Q: What are the two sequences?

A: The target is an N-acetyltransferase domain-containing protein, possibly just one domain of it: MQSSITIRRLDAADSHLPHVADWTFESWGHLSPDMSRQQWSEETAANCGAGGVPSVFVAERDGVPVGTASLVVDDMSIRRDLSPWLASVYVPTEQRGQGIASALVQRVEQEASDNGITTFHLYTPDQQSLYRRLGWQAVEDVDYRGERVTIMRRQLG

The starting design is a 65-residue minibinder: NPPMSYEEAPRAILRAIERLERIEGRELSDREFKRLKRELYIRIKEQGLSGMSEEELVEELRELQ

Predicted structure:
Amino acid sequence: MQSSITIRRLDAADSHLPHVADWTFESWGHLSPDMSRQQWSEETAANCGAGGVPSVFVAERDGVPVGTASLVVDDMSIRRDLSPWLASVYVPTEQRGQGIASALVQRVEQEASDNGITTFHLYTPDQQSLYRRLGWQAVEDVDYRGERVTIMRRQLG
Amino acid sequence: NPPMSYEEAPRAILRAIERLERIEGRELSDREFKRLKRELYIRIKEQGLSGMSEEELVEELRELQ
């Protein structure tokens, strides 16, 4: 039987921060070709706030990181009018299919709700069905940085 | 100015950044924009800068540049 998963807030000095930053850099770093791996890690650390927006969360099993998700002030450059955002949801391939992404998303929703946020957004090229099952609604399909993506909205409270 | 909520602060910061861009005659890169917006948002939360006017927010942005 696998041990339970815990989800916690990541702080900027956390030993897992480089691991989390590497996951997201390998997944999305190519979309910001002017950012080095070190700059990316610094931005990840800058999002590790103490409560509310911004925040980074890590899922762990037996102290080993198994996923991440973030609540950030700004994300999509063509929609600067929207804030805040669910961003950088990642689960390693070998850990998928166990509800980790869903748990991370729900933890971010709880953080948003606890801080008086009633509406926030995400965009995704390919995970629309996951977020729809979690209560997110598609708002708009748009081309962004060479991808067709769906902007989705969550309404809380 | 009334205290800014978590939802109101990003809008106020956006307006202040747009004003800064007009004053300086340039547009910020996406990276600069995200950094300034995040950093000012954090200042508002941590340092009790709620209720700042747009002009005061612009001055904070100049310090953060």

Q: Where does the binder sit?

A: All the structures and binding outcomes here are computed, not measured. The site is mostly target loops, including G51 to P54 and much of V73 to P84, beside a helix bearing E43 and A46. The binder's helix 2 makes most of the contacts, and helix 1 adds the rest.

Q: Does Y41K represent an improvement in binding?

A: No, a large predicted regression. The binder's Y41, in helix 2, rests against target V53 and V73, and with lysine there is no reliable pose. A flexible, charged chain is probably a poor cover for these nonpolar valines.

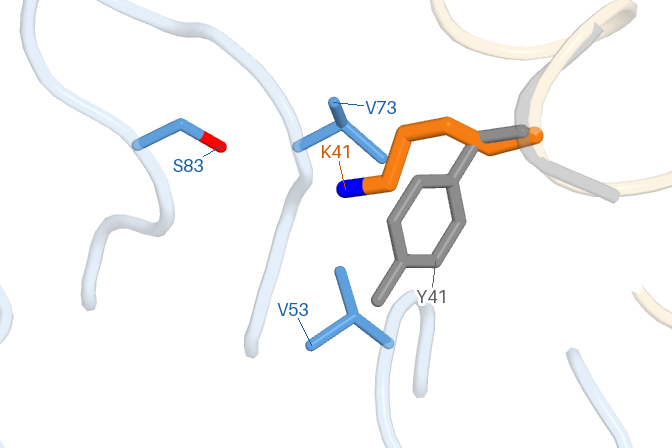
Y41K laid onto the baseline pose near target V53, V73 and S83, with the old side chain gray, the new one orange and target residues blue. Each close-up shows one of several predicted models, with close polar atoms joined by dashes; the discussion ignores those that don't recur across predictions.

Q: Should I expect D30P with S50R to leave binding intact, or change it?

A: Expect a change for the better, and this becomes the baseline. Early in helix 2, proline keeps the contact with target S77 but gives up aspartate's hydrogen bond to it and salt bridge to target R80. Loop position 50 has no lasting target contact either way. Proline may steady the start of the helix, but neither mutation can be credited alone.

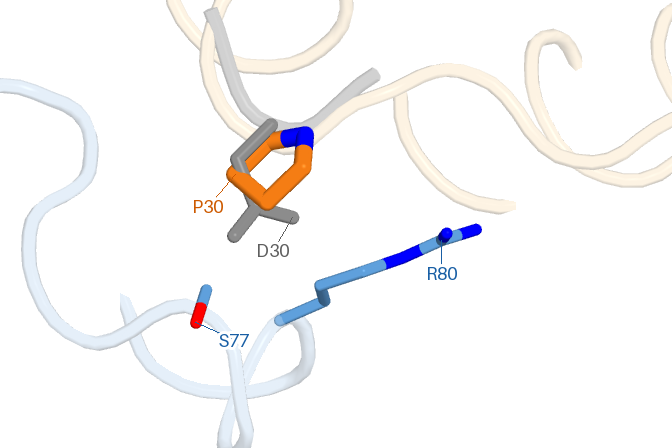
D30P beside target S77 and R80.

Q: Is binding enhanced by G51P?

A: No, it is predicted to be essentially unaltered, so the baseline stays. Neither residue at this binder loop position engages the target, and the binder's K34 loses its hold on target D75 at no apparent cost.

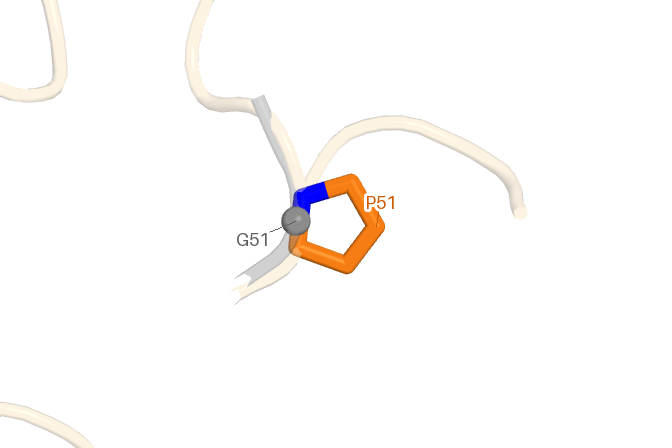
G51P, with no target residue close enough to draw.

Q: Does E7L weaken or strengthen the binder's grip?

A: It weakens the predicted grip and is dropped. E7, in helix 1, hydrogen-bonds to target T118, including its backbone, which leucine's side chain cannot do. A new contact between binder Y6 and target I117 seems not to compensate.

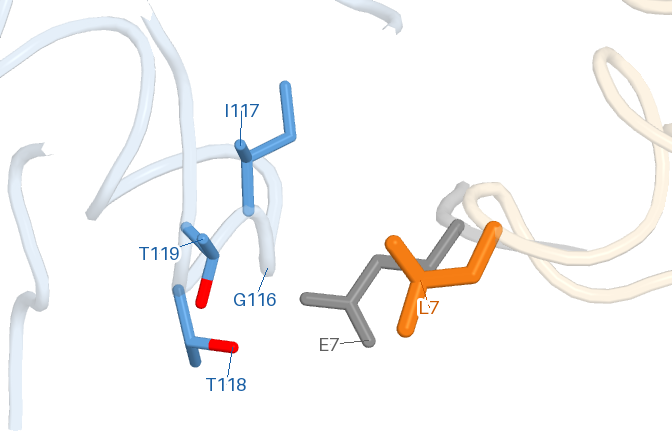
E7L near target G116, I117, T118 and T119.

Q: If S5T were made, would the binder lose grip?

A: No, its modelled grip stays the same, and serine remains. Neither small hydroxyl side chain makes steady target contact from this loop.

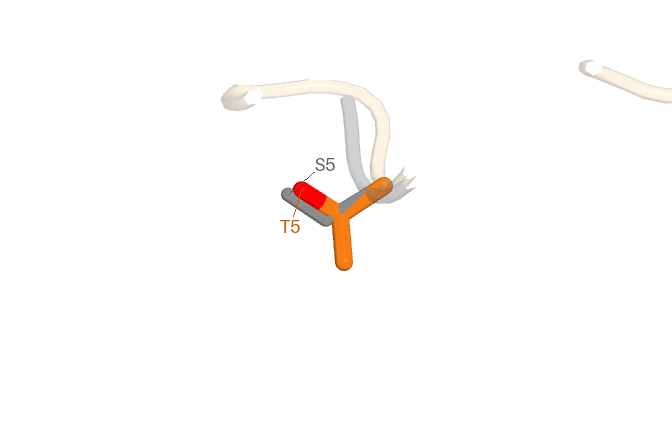
S5T, with no target residue near enough to show.

Q: Assess whether P30V with R38W damages binding.

A: It does; predicted binding suffers badly, and both are discarded. In the baseline, P30 touches target S77, while R38 in helix 2 forms a salt bridge with target E43 and lies along A46, P54 and V73. The variant has no dependable pose. Tryptophan's bulk and lack of charge may be responsible, though valine could contribute.

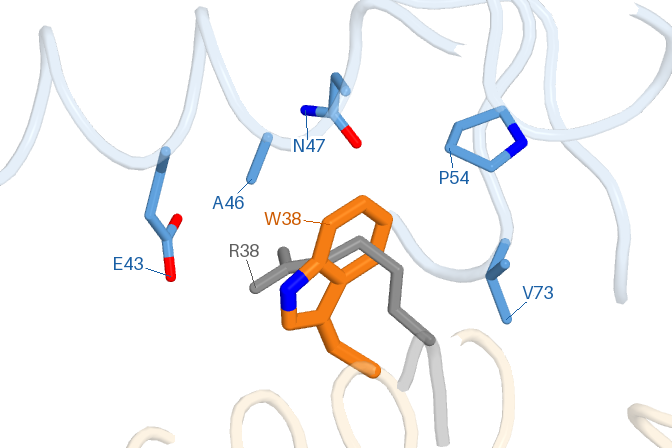
R38W among target E43, A46, N47, P54 and V73.

Q: Does E18W with R31I improve binding?

A: No, it is a predicted regression and is not kept. In helix 1, E18 only grazes target R80, and tryptophan finds no steady partner. In helix 2, isoleucine keeps R31's contact with target M35 but not Q39. Binder E7 also loses its bonds to target T118, and binder E21 its salt bridge to R80. These indirect losses may matter, but the pair's effects cannot be separated.

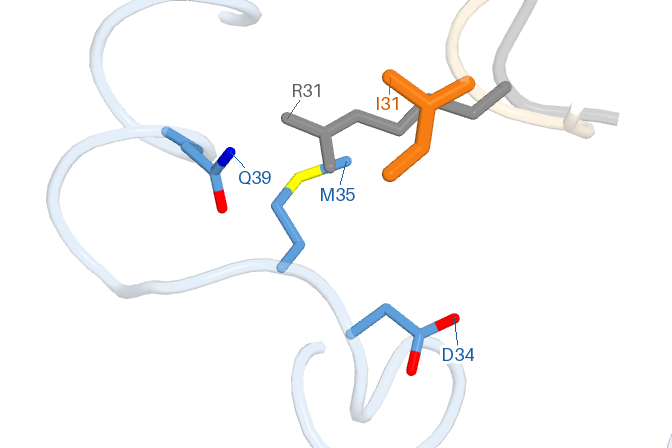
R31I near target D34, M35 and Q39.

Q: Should I expect R31H to leave binding intact?

A: Yes, expect it intact, with no change of baseline. Histidine also keeps target M35 and loses Q39, which suggests that the Q39 contact is dispensable.

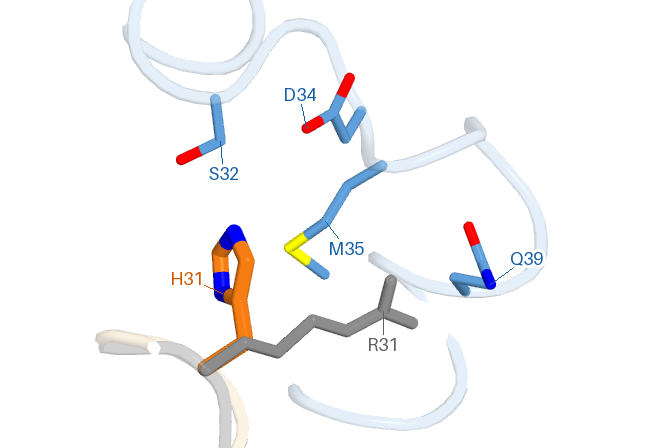
R31H near target S32, D34, M35 and Q39.

Q: Is binding enhanced by F33P?

A: No, predicted binding is greatly diminished, so F33 stays. Its ring leans against target D74 and R80, whereas the proline variant cannot be placed with confidence. Deeper into helix 2 than position 30, proline probably disrupts the backbone's hydrogen bonding.

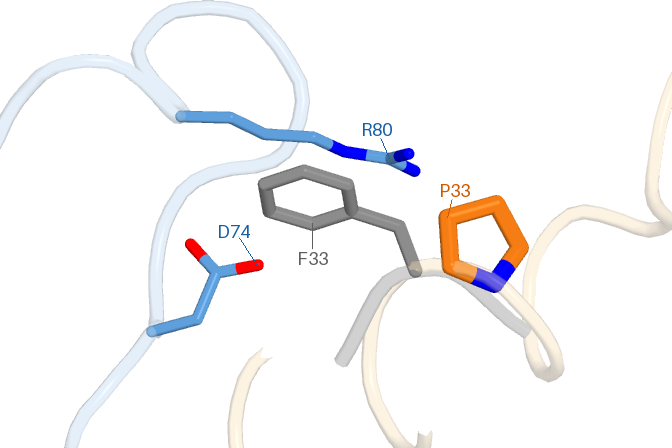
F33P beside target D74 and R80.

Q: Does K37R weaken or strengthen the grip?

A: Neither, in the prediction, and lysine stays. Both positive side chains reach from helix 2 to touch target V73, pair with D74 and hydrogen-bond to the R80 backbone. Binder L14 slips off target D81, and binder R38 off V73, without evident penalty.

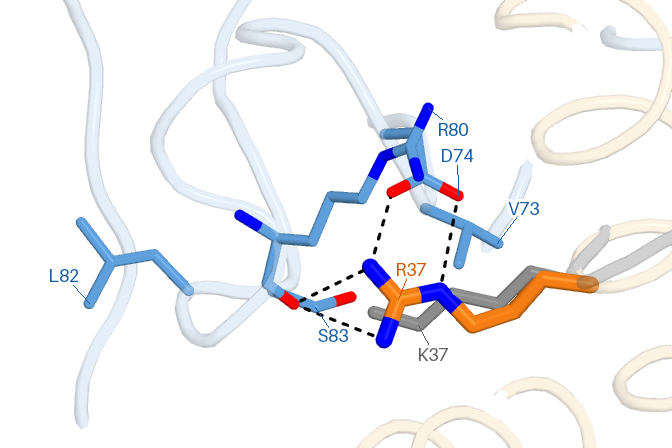
K37R among target V73, D74, R80, L82 and S83.

Q: Would the binder lose grip with P10I?

A: No, its predicted grip tightens, and this is the new baseline. Both residues touch target S83, but binder Y6 now leaves target N115, meets V53 and S83, and hydrogen-bonds to S83. Removing proline may let helix 1 settle differently. E7's bonds to target T118 disappear, so they seem unnecessary in this arrangement.

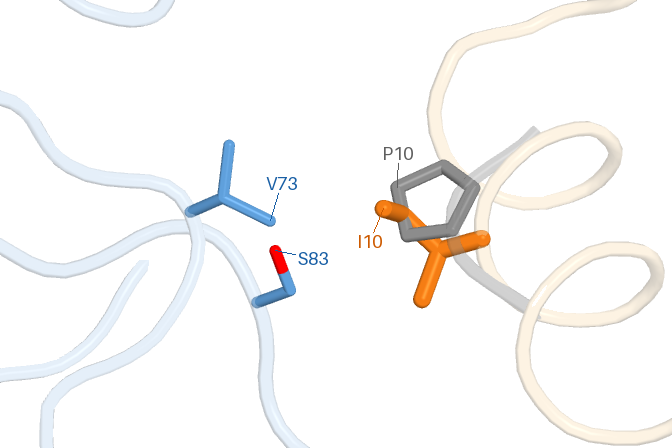
P10I beside target V73 and S83.

Q: Assess whether R38Y damages binding.

A: It does; predicted binding suffers, and arginine stays. Tyrosine still touches target V73 and hydrogen-bonds to the A46 backbone, but loses the E43 salt bridge and the P54 contact. Binder K34 takes over E43, while binder L14 and E21 lose target R80, and P30 loses S77. Arginine's reach and charge appear to suit this spot better than a ring.

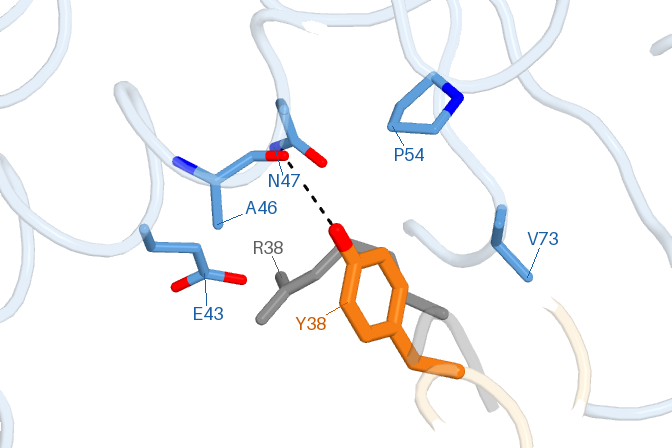
R38Y among target E43, A46, N47, P54 and V73.

Q: Does R31F with E39D represent an improvement?

A: No; predicted binding is neither better nor worse, and the baseline holds. The binder's R31 by now has a salt bridge and backbone hydrogen bond to target D34. Phenylalanine trades these for contact with target E43 and keeps M35. In helix 2, binder E39 merely brushes target A46, and the shorter aspartate falls out of contact.

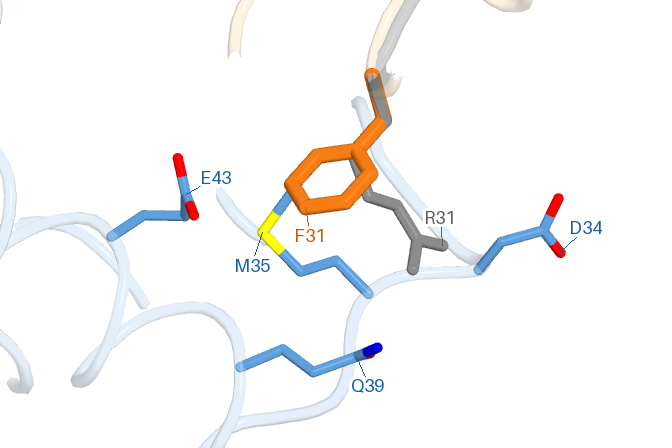
R31F near target D34, M35, Q39 and E43.

Q: Should I expect Y6M with L14E to change binding?

A: Yes, expect it to be far worse, so neither helix 1 mutation is kept. Methionine retains target V53 and P84 but loses I117 and S83, hydrogen bond included. L14 lies against target R80 and D81, whereas glutamate hardly reaches R80 and might be repelled by D81. Binder E21, P30 and F33 also lose contacts. Either mutation, or both, could be responsible.

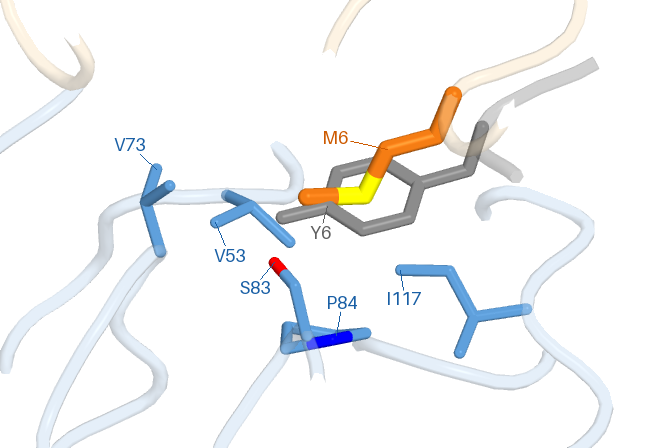
Y6M among target V53, V73, S83, P84 and I117.

Q: Is binding enhanced by I10L with K34R?

A: No, it is essentially unaltered in the model, and neither is adopted. Leucine meets target S83 as isoleucine does. In helix 2, arginine keeps lysine's contact with target D74, adding a salt bridge to it and a hydrogen bond to the D75 backbone. The contacts don't explain why this brings no gain.

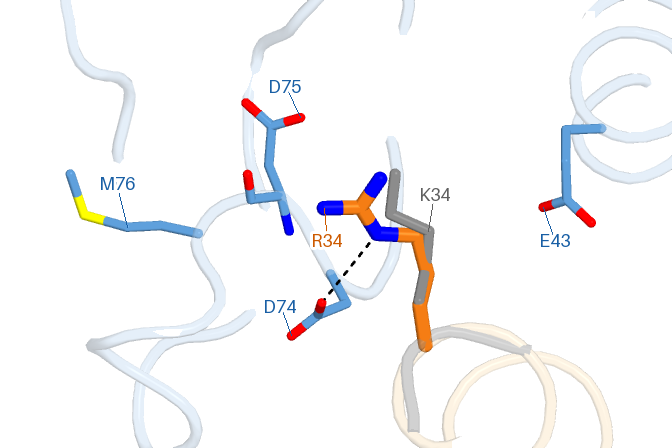
K34R near target E43, D74, D75 and M76.

Q: Does F33G with K37F weaken or strengthen the grip?

A: Neither; the predicted grip is essentially unchanged, as is the baseline. Glycine scarcely reaches target D74 and R80. F37 gives up lysine's salt bridge and hydrogen bonds but spreads over target V73, D74, R80 and S83, perhaps standing in for the missing ring. Target R80 loses binder E21 but gains a hydrogen bond to the backbone of binder P30.

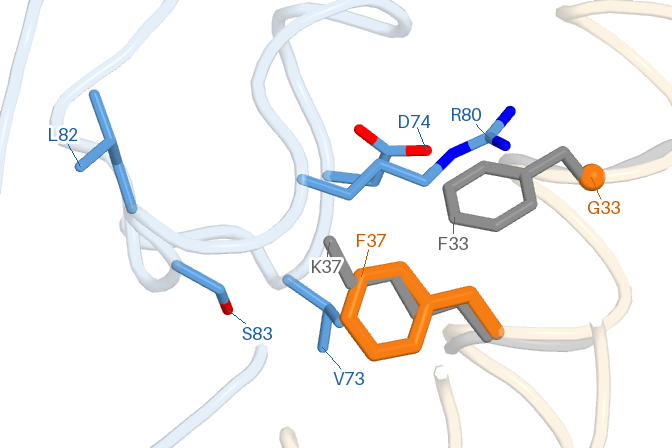
K37F and F33G among target V73, D74, R80, L82 and S83.

Q: Would R31Q with F33L cost the binder grip?

A: No, its computed grip stays the same, and the baseline stands. Glutamine keeps target M35 without the bonds to D34, and leucine keeps R80 without D74. Position 33 evidently can do without a ring, which supports a backbone explanation for F33P.

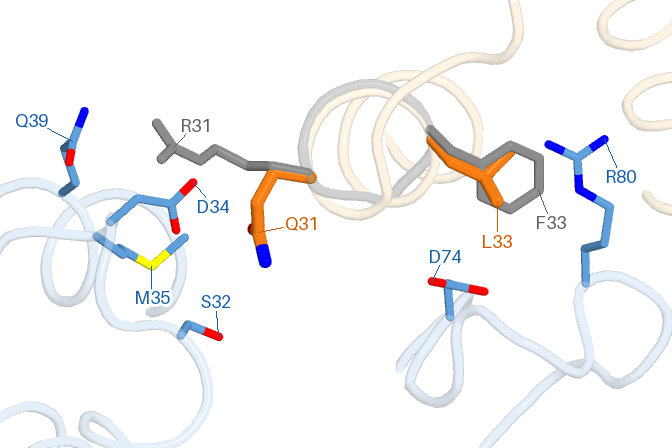
R31Q and F33L near target S32, D34, M35, Q39, D74 and R80.

Q: Which design is best overall?

A: The one carrying P10I, D30P and S50R, predicted to bind better than the start and with a confidently modelled interface: NPPMSYEEAIRAILRAIERLERIEGRELSPREFKRLKRELYIRIKEQGLRGMSEEELVEELRELQ

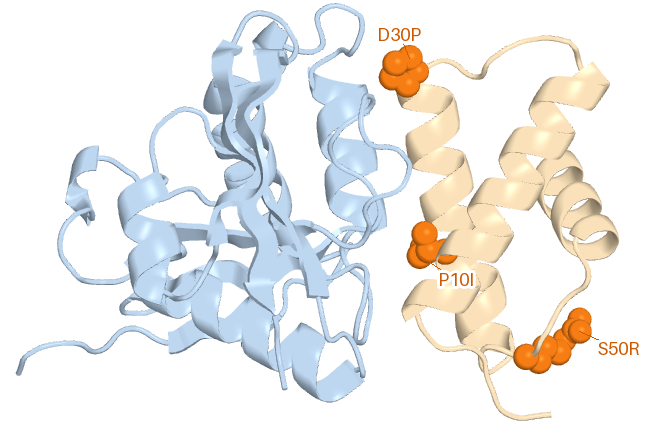
The final complex, with the target pale blue, the binder pale orange and the side chains that differ from the start as orange spheres.

Q: What does this target want from a binder?

A: The predictions favor tyrosine at binder position 41, over target V53 and V73, and arginine at 38, reaching target E43. In helix 1, they favor isoleucine or leucine at 10 against target S83, flanked by Y6 and L14, though those two are only tested together. Proline at 30 is favored in company with R50. Position 37 takes a positive side chain near target D74, or phenylalanine when paired with G33. Position 31 accepts varied residues that keep contact with target M35.

They argue against lysine at 41, aromatic rings at 38, proline at 33, and leucine at 7 while E7 bonds to target T118. Extra polar contacts alone are no guarantee of better predicted binding.